The surface this binder covered was a stretch of β-strands and neighbouring loops on 6-carboxy-5,6,7,8-tetrahydropterin synthase from Lactobacillus, where hydrophobic side chains lay among polar and charged ones. The binder was a helical minibinder of 67 residues. None of this was tested at the bench; structures and outcomes alike are computed predictions.

Target sequence: MVKIKKNYKITSFLNASFTINYKRETDHKRANTFEIVCFISTNEKFIPFSDFENAIEKVIKPLSNKYLNDLPQFESKFFSTEMLSEYLATEISKELKIIKSKLHRIEVSEDPIRTVCLEVK

Starting binder: SVREELRKVAKDEIDAQKLMMQYNSLFNKWKDTGSIEKVKELLDKFLTDEKKKKVVLKLVLEKIAAQ

Predicted starting complex, target first:
């Protein structure tokens, strides 16, 4: 008898712009495409991929094609991929909980070789 | 547009989004360094497909020239 534990991996993309304000560096607005990978488990016997995708999209869509620094949830003197990742982890976890599901890990890549990885309790 | 040009060489919509991420990252590298050589070095880390590399680099160089 094989014991099976299922986790789901969902990849999404966020196109947005932001300005890095780190150590008072030059304020250059950057366009970026973030790759967002969510690792999810569920308490449901069956759940379609579209339910996970819709939960994630609810969080991503309001950010899409926006200048992130101007948004109220990021209205601080400091913006970073880490802050974006923490926001996404928090809000996606809330949406997944509605469908009896849990976010275990999120990976937010600002490019193919640099990724912020968060484990979610 | 850049997105339309990338879709022409992309396998599918996900690949097109990855190419867009690479394009933006390479332009940001140029903004940070002023170095085409460093852009090419980073491109080689991102892609092995020569057709995609040529298109992405062309688009980045075009954007740089428009600055």
């Amino acid at each position: 008898m094989v014991k099976i534990k299922k986790n789901y991996k969902i990849t999404s993309f966020l196109n947005a712009s932001f300005t890095i304000n780190y150590k008072r560096e030059t304020d250059h607005k950057r366009a970026n495409t973030f790759e967002i990978v969510c690792f999810i488990s569920t308490n449901e016997k069956f759940i379609p991929f579209s339910d996970f995708e819709n939960a994630i999209e609810k969080v991503i869509k309001p950010l899409s094609n926006k200048y992130l620094n101007d948004l109220p949830q990021f209205e601080s003197k400091f913006f970073s991929t880490e802050m974006l990742s923490e926001y996404l982890a928090t809000e996606i976890s809330k949406e997944l909980k509605i469908i009896k599901s849990k976010l275990h890990r999120i990976e937010v890549s600002e490019d193919p070789i640099r990724t912020v990885c968060l484990e979610v309790k | 547009s850049v997105r339309e040009e990338l879709r022409k060489v992309a396998k599918d919509e996900i690949d097109a989004q990855k190419l867009m991420m690479q394009y933006n990252s390479l332009f940001n590298k140029w903004k940070d360094t002023g170095s085409i050589e460093k852009v090419k070095e980073l491109l080689d880390k991102f892609l092995t497909d020569e057709k995609k590399k040529k298109v992405v680099l062309k688009l980045v160089l075009e954007k740089i020239a428009a600055q």

Helix 2 of the binder supplied most of the starting interface. Its I14, Q17 and K18 gathered around target F13, while M21, Q22, N24 and S25 covered the middle of the site, around target T33, D111 and P112. Farther along, binder N28, K31 and D32 met target K29, R30 and A31. Helix 3 added F46, which lay against target D111, P112 and I113. Each mutant was built on and compared with the best design so far, called the template here.

After M21→R, the binder showed a predicted loss in affinity relative to the template. M21 had sat in the middle of helix 2, against target T33, E110, D111 and P112. Arginine might seem a natural partner for those acidic residues, but its charged tip is costly to bury, and the spot may suit a flexible nonpolar chain better. The mutant could not be placed reliably on the target, so that remained an inference.

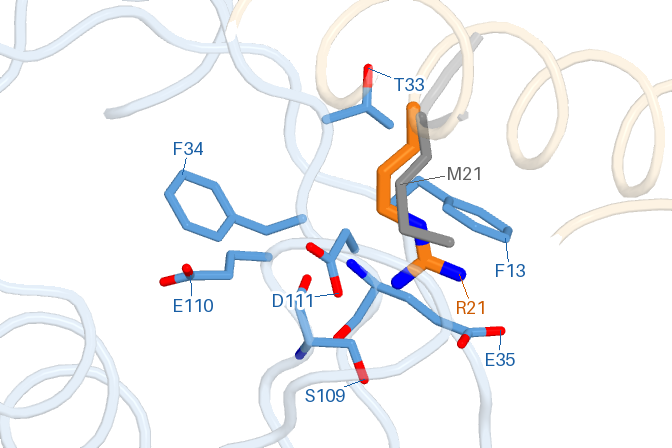
M21→R laid onto the template's pose near target T33, E35, E110 and D111, with the old side chain gray, the new one orange and target residues blue. These views use one predicted model apiece and draw its polar contacts as dashes; only those that persist from model to model count as bonds in the text.

The I14→S plus M20→S mutant was predicted to bind the target worse. Both positions were on helix 2, where I14 had rested on target F13 and M20 had only grazed target N15 and T33. No dependable complex emerged. Small polar serines probably gave up useful nonpolar surface, though the cost could not be assigned to either one.

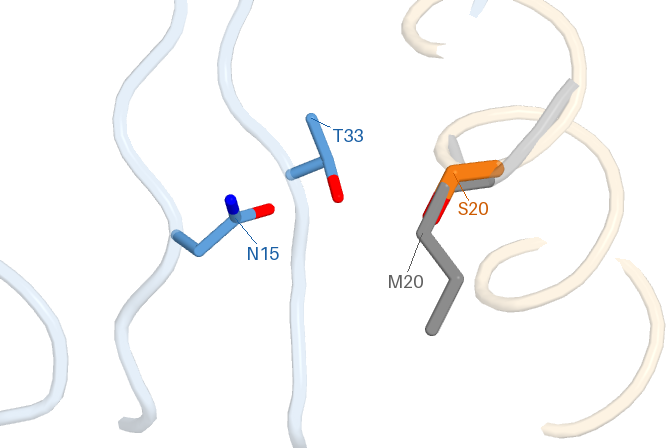
M20→S beside target N15 and T33.

The D32→E mutant's computed affinity for the target decreased. Binder D32, toward the end of helix 2, had formed a salt bridge with target R30. Glutamate keeps the charge and adds a methylene, so reach and geometry may have mattered as well as charge. The mutant's placement was too uncertain to show whether the bridge survived.

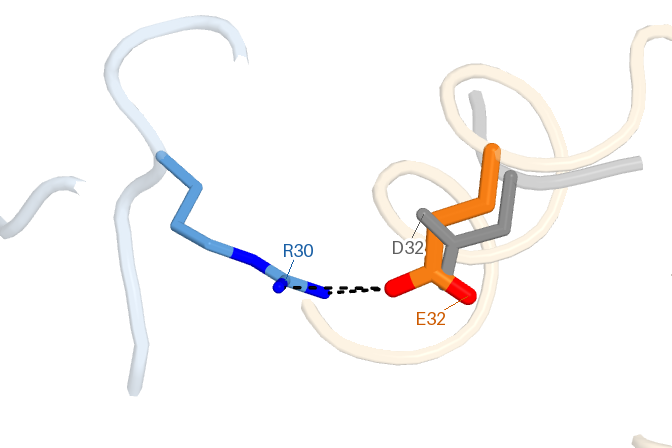
D32→E with target R30.

Put simply, D32→F was predicted to make this binder stick to the target less tightly. An aromatic ring can stack on an arginine, but it cannot replace the charge pairing that aspartate had with target R30. Losing that pairing was a plausible cause, although there was no trustworthy pose to check it against.

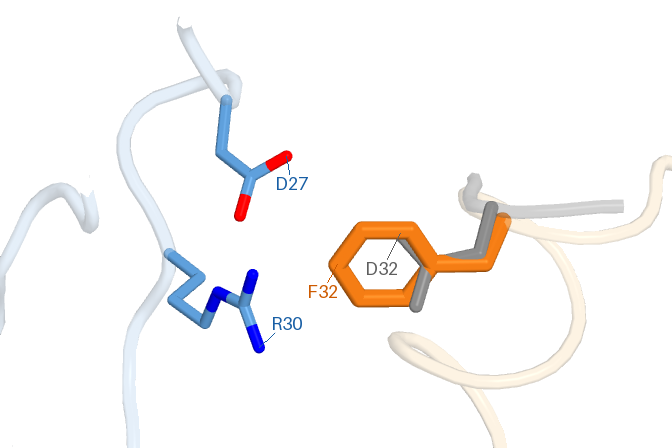
D32→F near target D27 and R30.

The binder bearing N28→L and D32→K was expected to engage the target less tightly than the template did. On helix 2, N28 had leaned on target R30 and hydrogen-bonded to the backbone of target A31. A leucine side chain cannot make that bond, and lysine would bring a positive charge to where D32 had paired with R30. Either could have hurt, and the mutant's binding mode was unresolved.

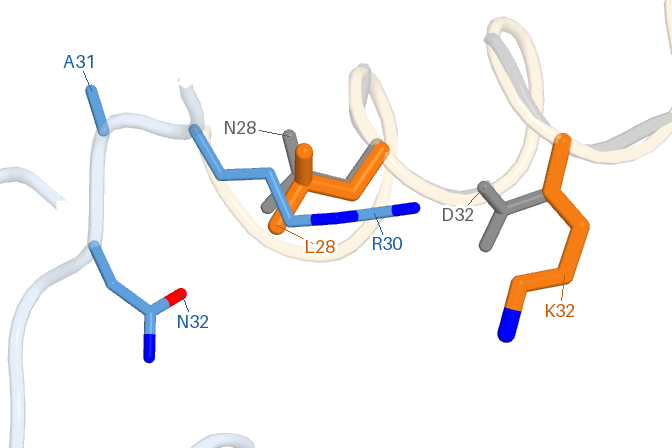
N28→L and D32→K laid onto the template's pose, with target R30, A31 and N32.

When Q17→A and D32→G were evaluated together, the binder was predicted to bind more weakly than the template. Alanine removed most of a side chain that had lain against target F13. Glycine removed the partner of target R30, and it also tends to destabilize helices. With both mutations present and no reliable complex, these possibilities could not be separated.

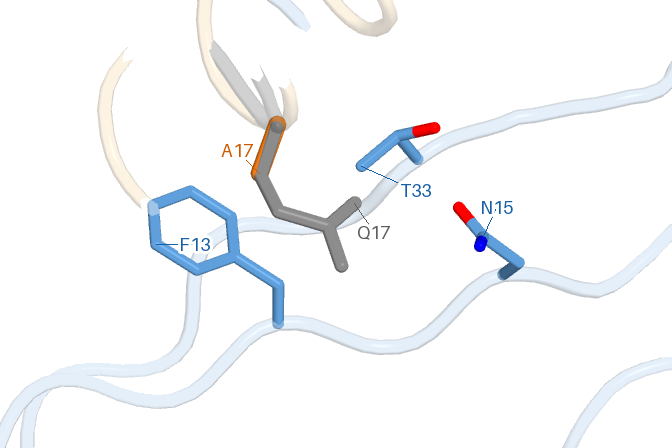
Q17→A near target F13, N15 and T33.

After N28→M and F46→L, modelled affinity fell below the template's. Methionine lacks the amide that binder N28 had offered to the backbone of target A31, and leucine presents less surface than the helix 3 ring that had covered target D111, P112 and I113. Both were reasonable suspects, but the new contacts could not be established.

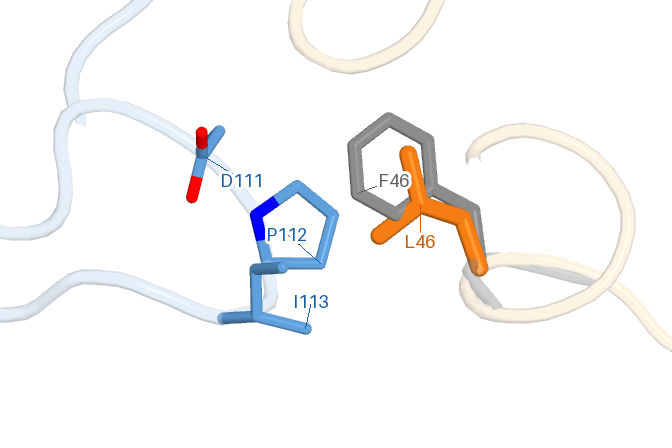
F46→L laid onto the template's pose, beside target D111, P112 and I113.

The mutant carrying I14→E and M20→Y bound the target worse in the prediction. Glutamate put a charge where isoleucine had made nonpolar contact with target F13, and tyrosine put a bulky ring where methionine had brushed target N15 and T33. Poorer packing or crowding might have been responsible, though no convincing pose was available to tell.

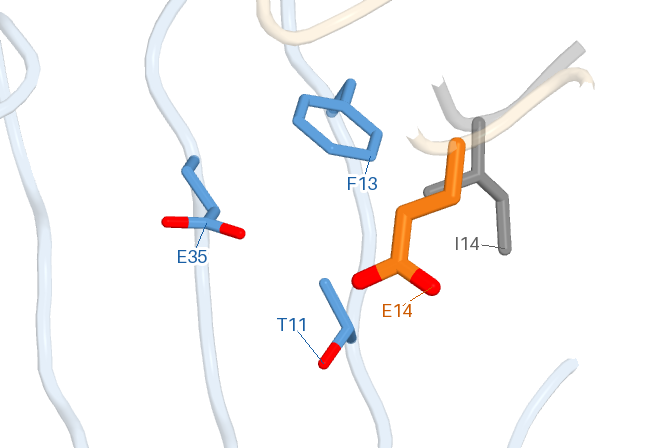
I14→E with target T11, F13 and E35.

The K45→E mutant's predicted affinity decreased. Binder K45, on helix 3, had made only glancing contact with target I113, and the mutant had no well-defined position on the target. The contacts did not explain this result. The starting design was still the template.

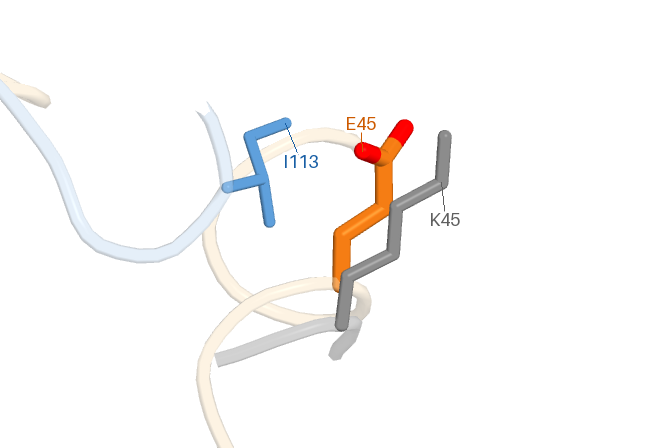
K45→E next to target I113.

Together, R3→Q and K18→R were predicted to make the binder stick to the target far more tightly. On helix 1, R3 had scarcely reached target N15, and glutamine there made no consistent contact. On helix 2, R18 kept the lysine's packing against target F13 and added a salt bridge to target E35. Arginine's long chain and flat, charged tip are well suited to lying along a ring while reaching a carboxylate. That made position 18 the likelier source of the gain, although this mutant did not isolate it. Both mutations went into the template.

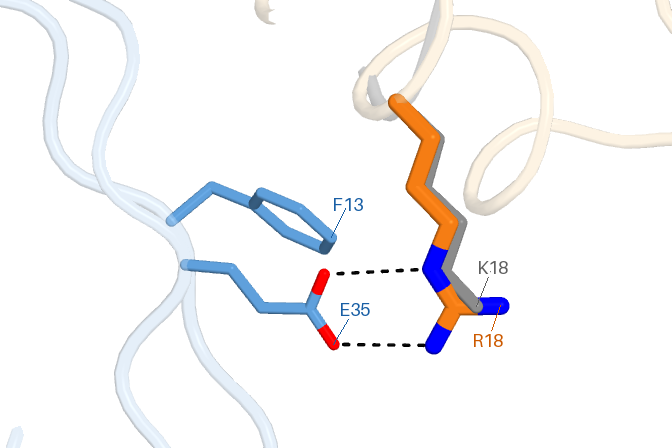
K18→R with target F13 and E35.

The binder bearing K31→L was computed to engage the target more tightly than the template did. In that template, K31 on helix 2 had rested against target H28 and hydrogen-bonded to the backbone of target K29, both in a loop. Leucine kept the H28 contact and gave up the bond. A lysine hydrogen bond at the edge of an interface competes with water and may have been worth little, whereas leucine offers a nonpolar face to the histidine ring and sits well in a helix. L31 was carried forward.

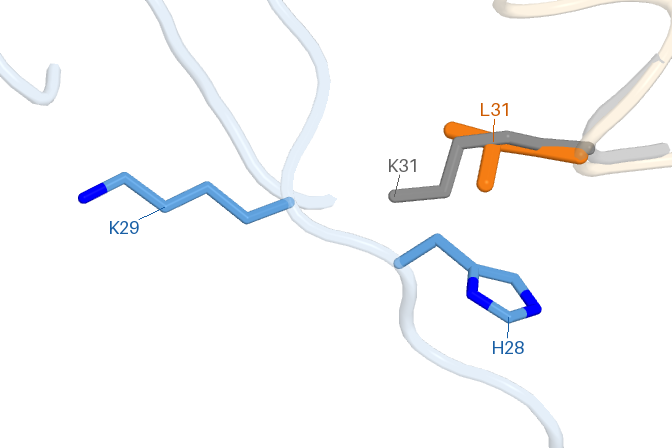
K31→L beside target H28 and K29.

On evaluation, the S25→R mutant was predicted to bind more weakly than the template. Binder S25, in the middle of helix 2, had nestled against target D111 and hydrogen-bonded to both D111 and R114. Arginine lay across target D111, P112 and I113 without those bonds.

Its neighbours changed too. Binder M21 left target S109 and E110 for E35, binder F46 lost contact with target D111, and binder Q17 gained a hydrogen bond to target N15. The long side chain probably disturbed the fit at the centre, and a positive charge near target R114 may have added to the cost.

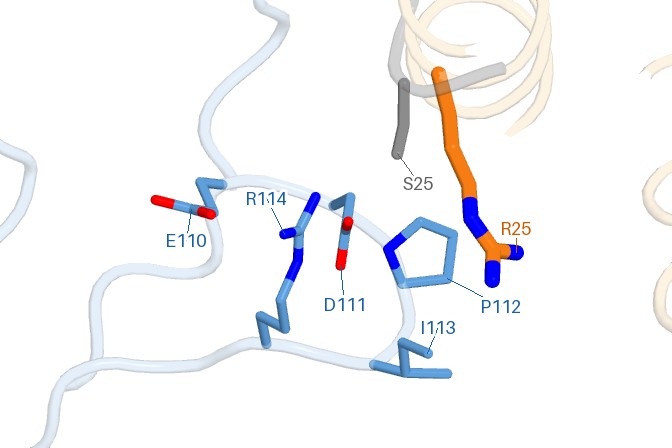
S25→R among target D111, P112, I113 and R114.

After R18→A, the binder showed a large predicted loss in affinity relative to the template. Alanine hardly reached target F13 and could form no salt bridge with target E35. This single mutation supported an important role for binder R18, although it removed packing and charge together and so could not rank them.

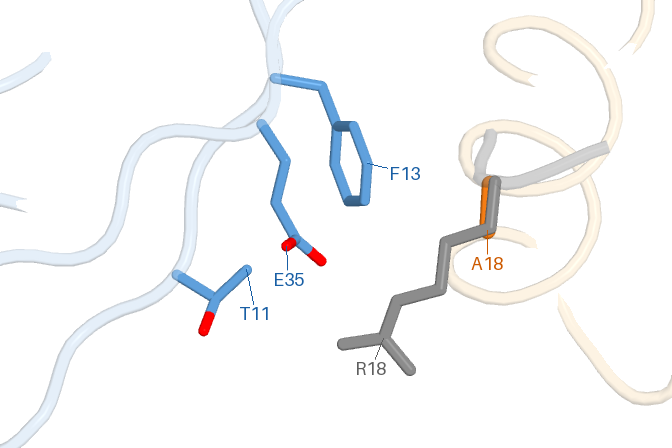
R18→A near target T11, F13 and E35.

The Q22→V mutant was predicted to bind the target better. Both the old and the new side chain on helix 2 sat against target P112. A proline ring is largely nonpolar, so a compact hydrocarbon likely matched it better than a flexible amide did. Binder S25 lost its hydrogen bond and packing with target D111 in this mutant, which suggested that those particular contacts were not essential. V22 joined the template.

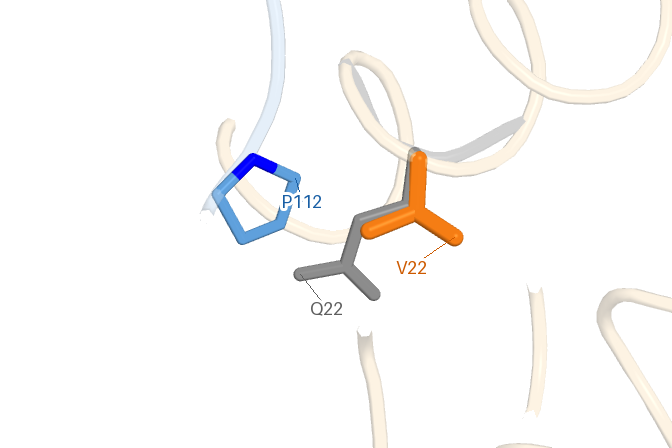
Q22→V against target P112.

The D32→A mutant's modelled affinity for the target decreased. The salt bridge to target R30 disappeared, and alanine found no lasting contact in its place. Alanine is very comfortable in a helix, so the missing charge pair was a more likely cause than damage to the fold. Taken with the glutamate and phenylalanine mutants, this pointed to a preference for a short acidic side chain.

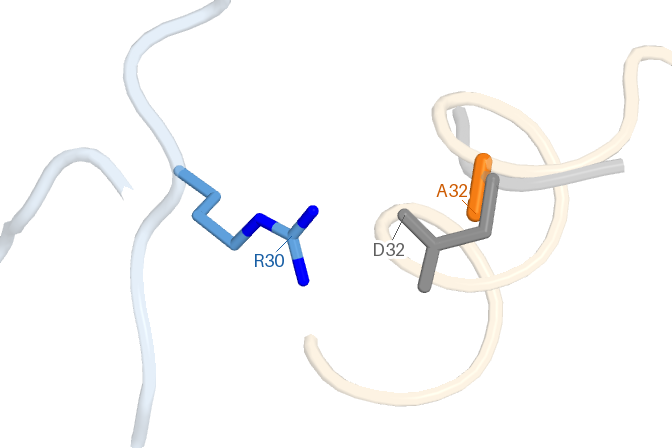
D32→A with target R30.

In short, Q17→V with L42→Y was predicted to make the binder stick far less tightly. Valine still touched target F13, as glutamine had. On helix 3, L42 had only skimmed target I113 and R114, whereas tyrosine pressed against R114 and hydrogen-bonded to it. Meanwhile, binder M21 traded its contact with target E110 for one with E35.

The contacts did not readily explain so large a drop. The tyrosine may have nudged the binder out of position, or the branched valine may have suited position 17 poorly, but neither was tried alone.

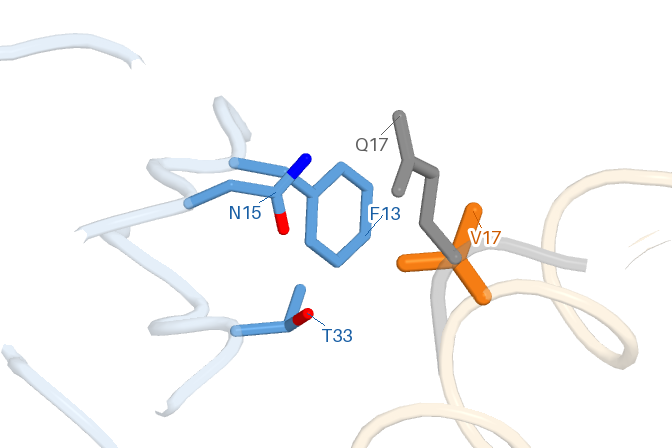
Q17→V near target F13, N15 and T33.

The binder bearing N28→Q was expected to engage the target far less tightly than the template did. Glutamine still lay against target R30, but the hydrogen bond to the backbone of target A31 was gone. The amide was the same, just one methylene farther out. A strand backbone has little freedom to follow a displaced partner, so asparagine's length was probably what allowed the bond.

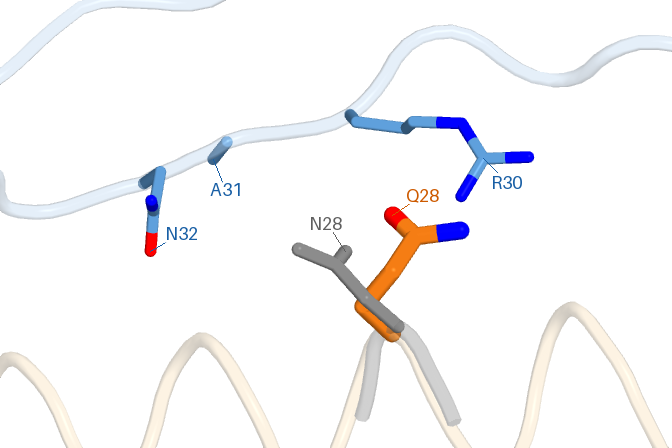
N28→Q beside target R30, A31 and N32.

When R18→E was evaluated, its predicted binding was far weaker than the template's. Glutamate kept contact with target F13, but the salt bridge gave way to a negative charge close to target E35. Touching the ring was apparently not enough, and lost attraction together with new repulsion offered a likely explanation. The template stayed as it was.

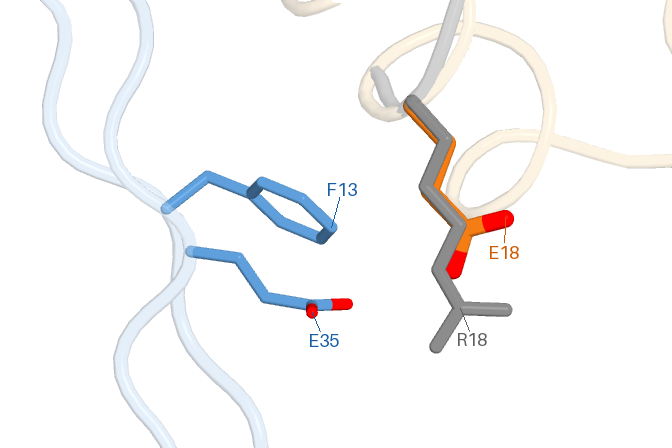
R18→E with target F13 and E35.

The best design overall carried R3→Q, K18→R, Q22→V and K31→L. It was predicted to bind far better than the starting binder, and its interface was modelled with confidence.

Final binder: SVQEELRKVAKDEIDAQRLMMVYNSLFNKWLDTGSIEKVKELLDKFLTDEKKKKVVLKLVLEKIAAQ

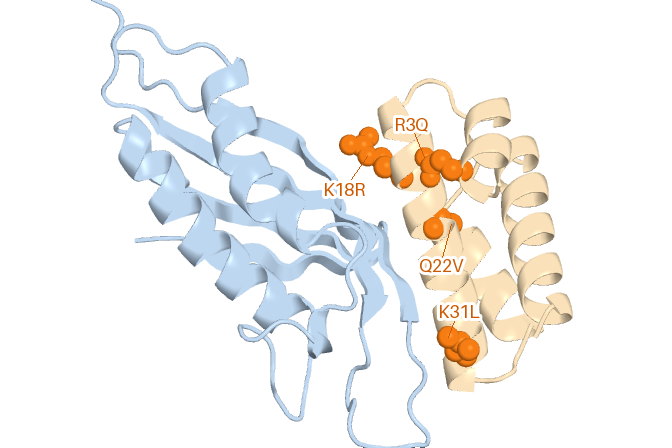
The whole final complex, with the target pale blue, the binder pale orange and the side chains from R3→Q, K18→R, Q22→V and K31→L as orange spheres.

For this target, the predictions favored a helix with a charge pair toward each end of its binding face: arginine at binder position 18, lying on target F13 and reaching E35, and aspartate at 32, facing target R30. Between them, they strongly favored asparagine at 28 for its bond to the backbone of target A31. Nonpolar side chains were preferred against the target's loops, with valine at 22 on P112 and leucine at 31 on H28, and methionine was preferred to arginine at the central position 21. The best design also kept I14 and Q17 on target F13 and F46 on the loop around target P112, though these were only mutated in pairs, and N24, bonded to target T33, was never varied.

The predictions argued against arginine at binder positions 21 or 25, a very small or acidic residue at 18, glutamate at 45, and removing the negative charge at 32. They also disfavored lengthening the side chain at 28 or 32, even by a single methylene with the same chemical group at its tip.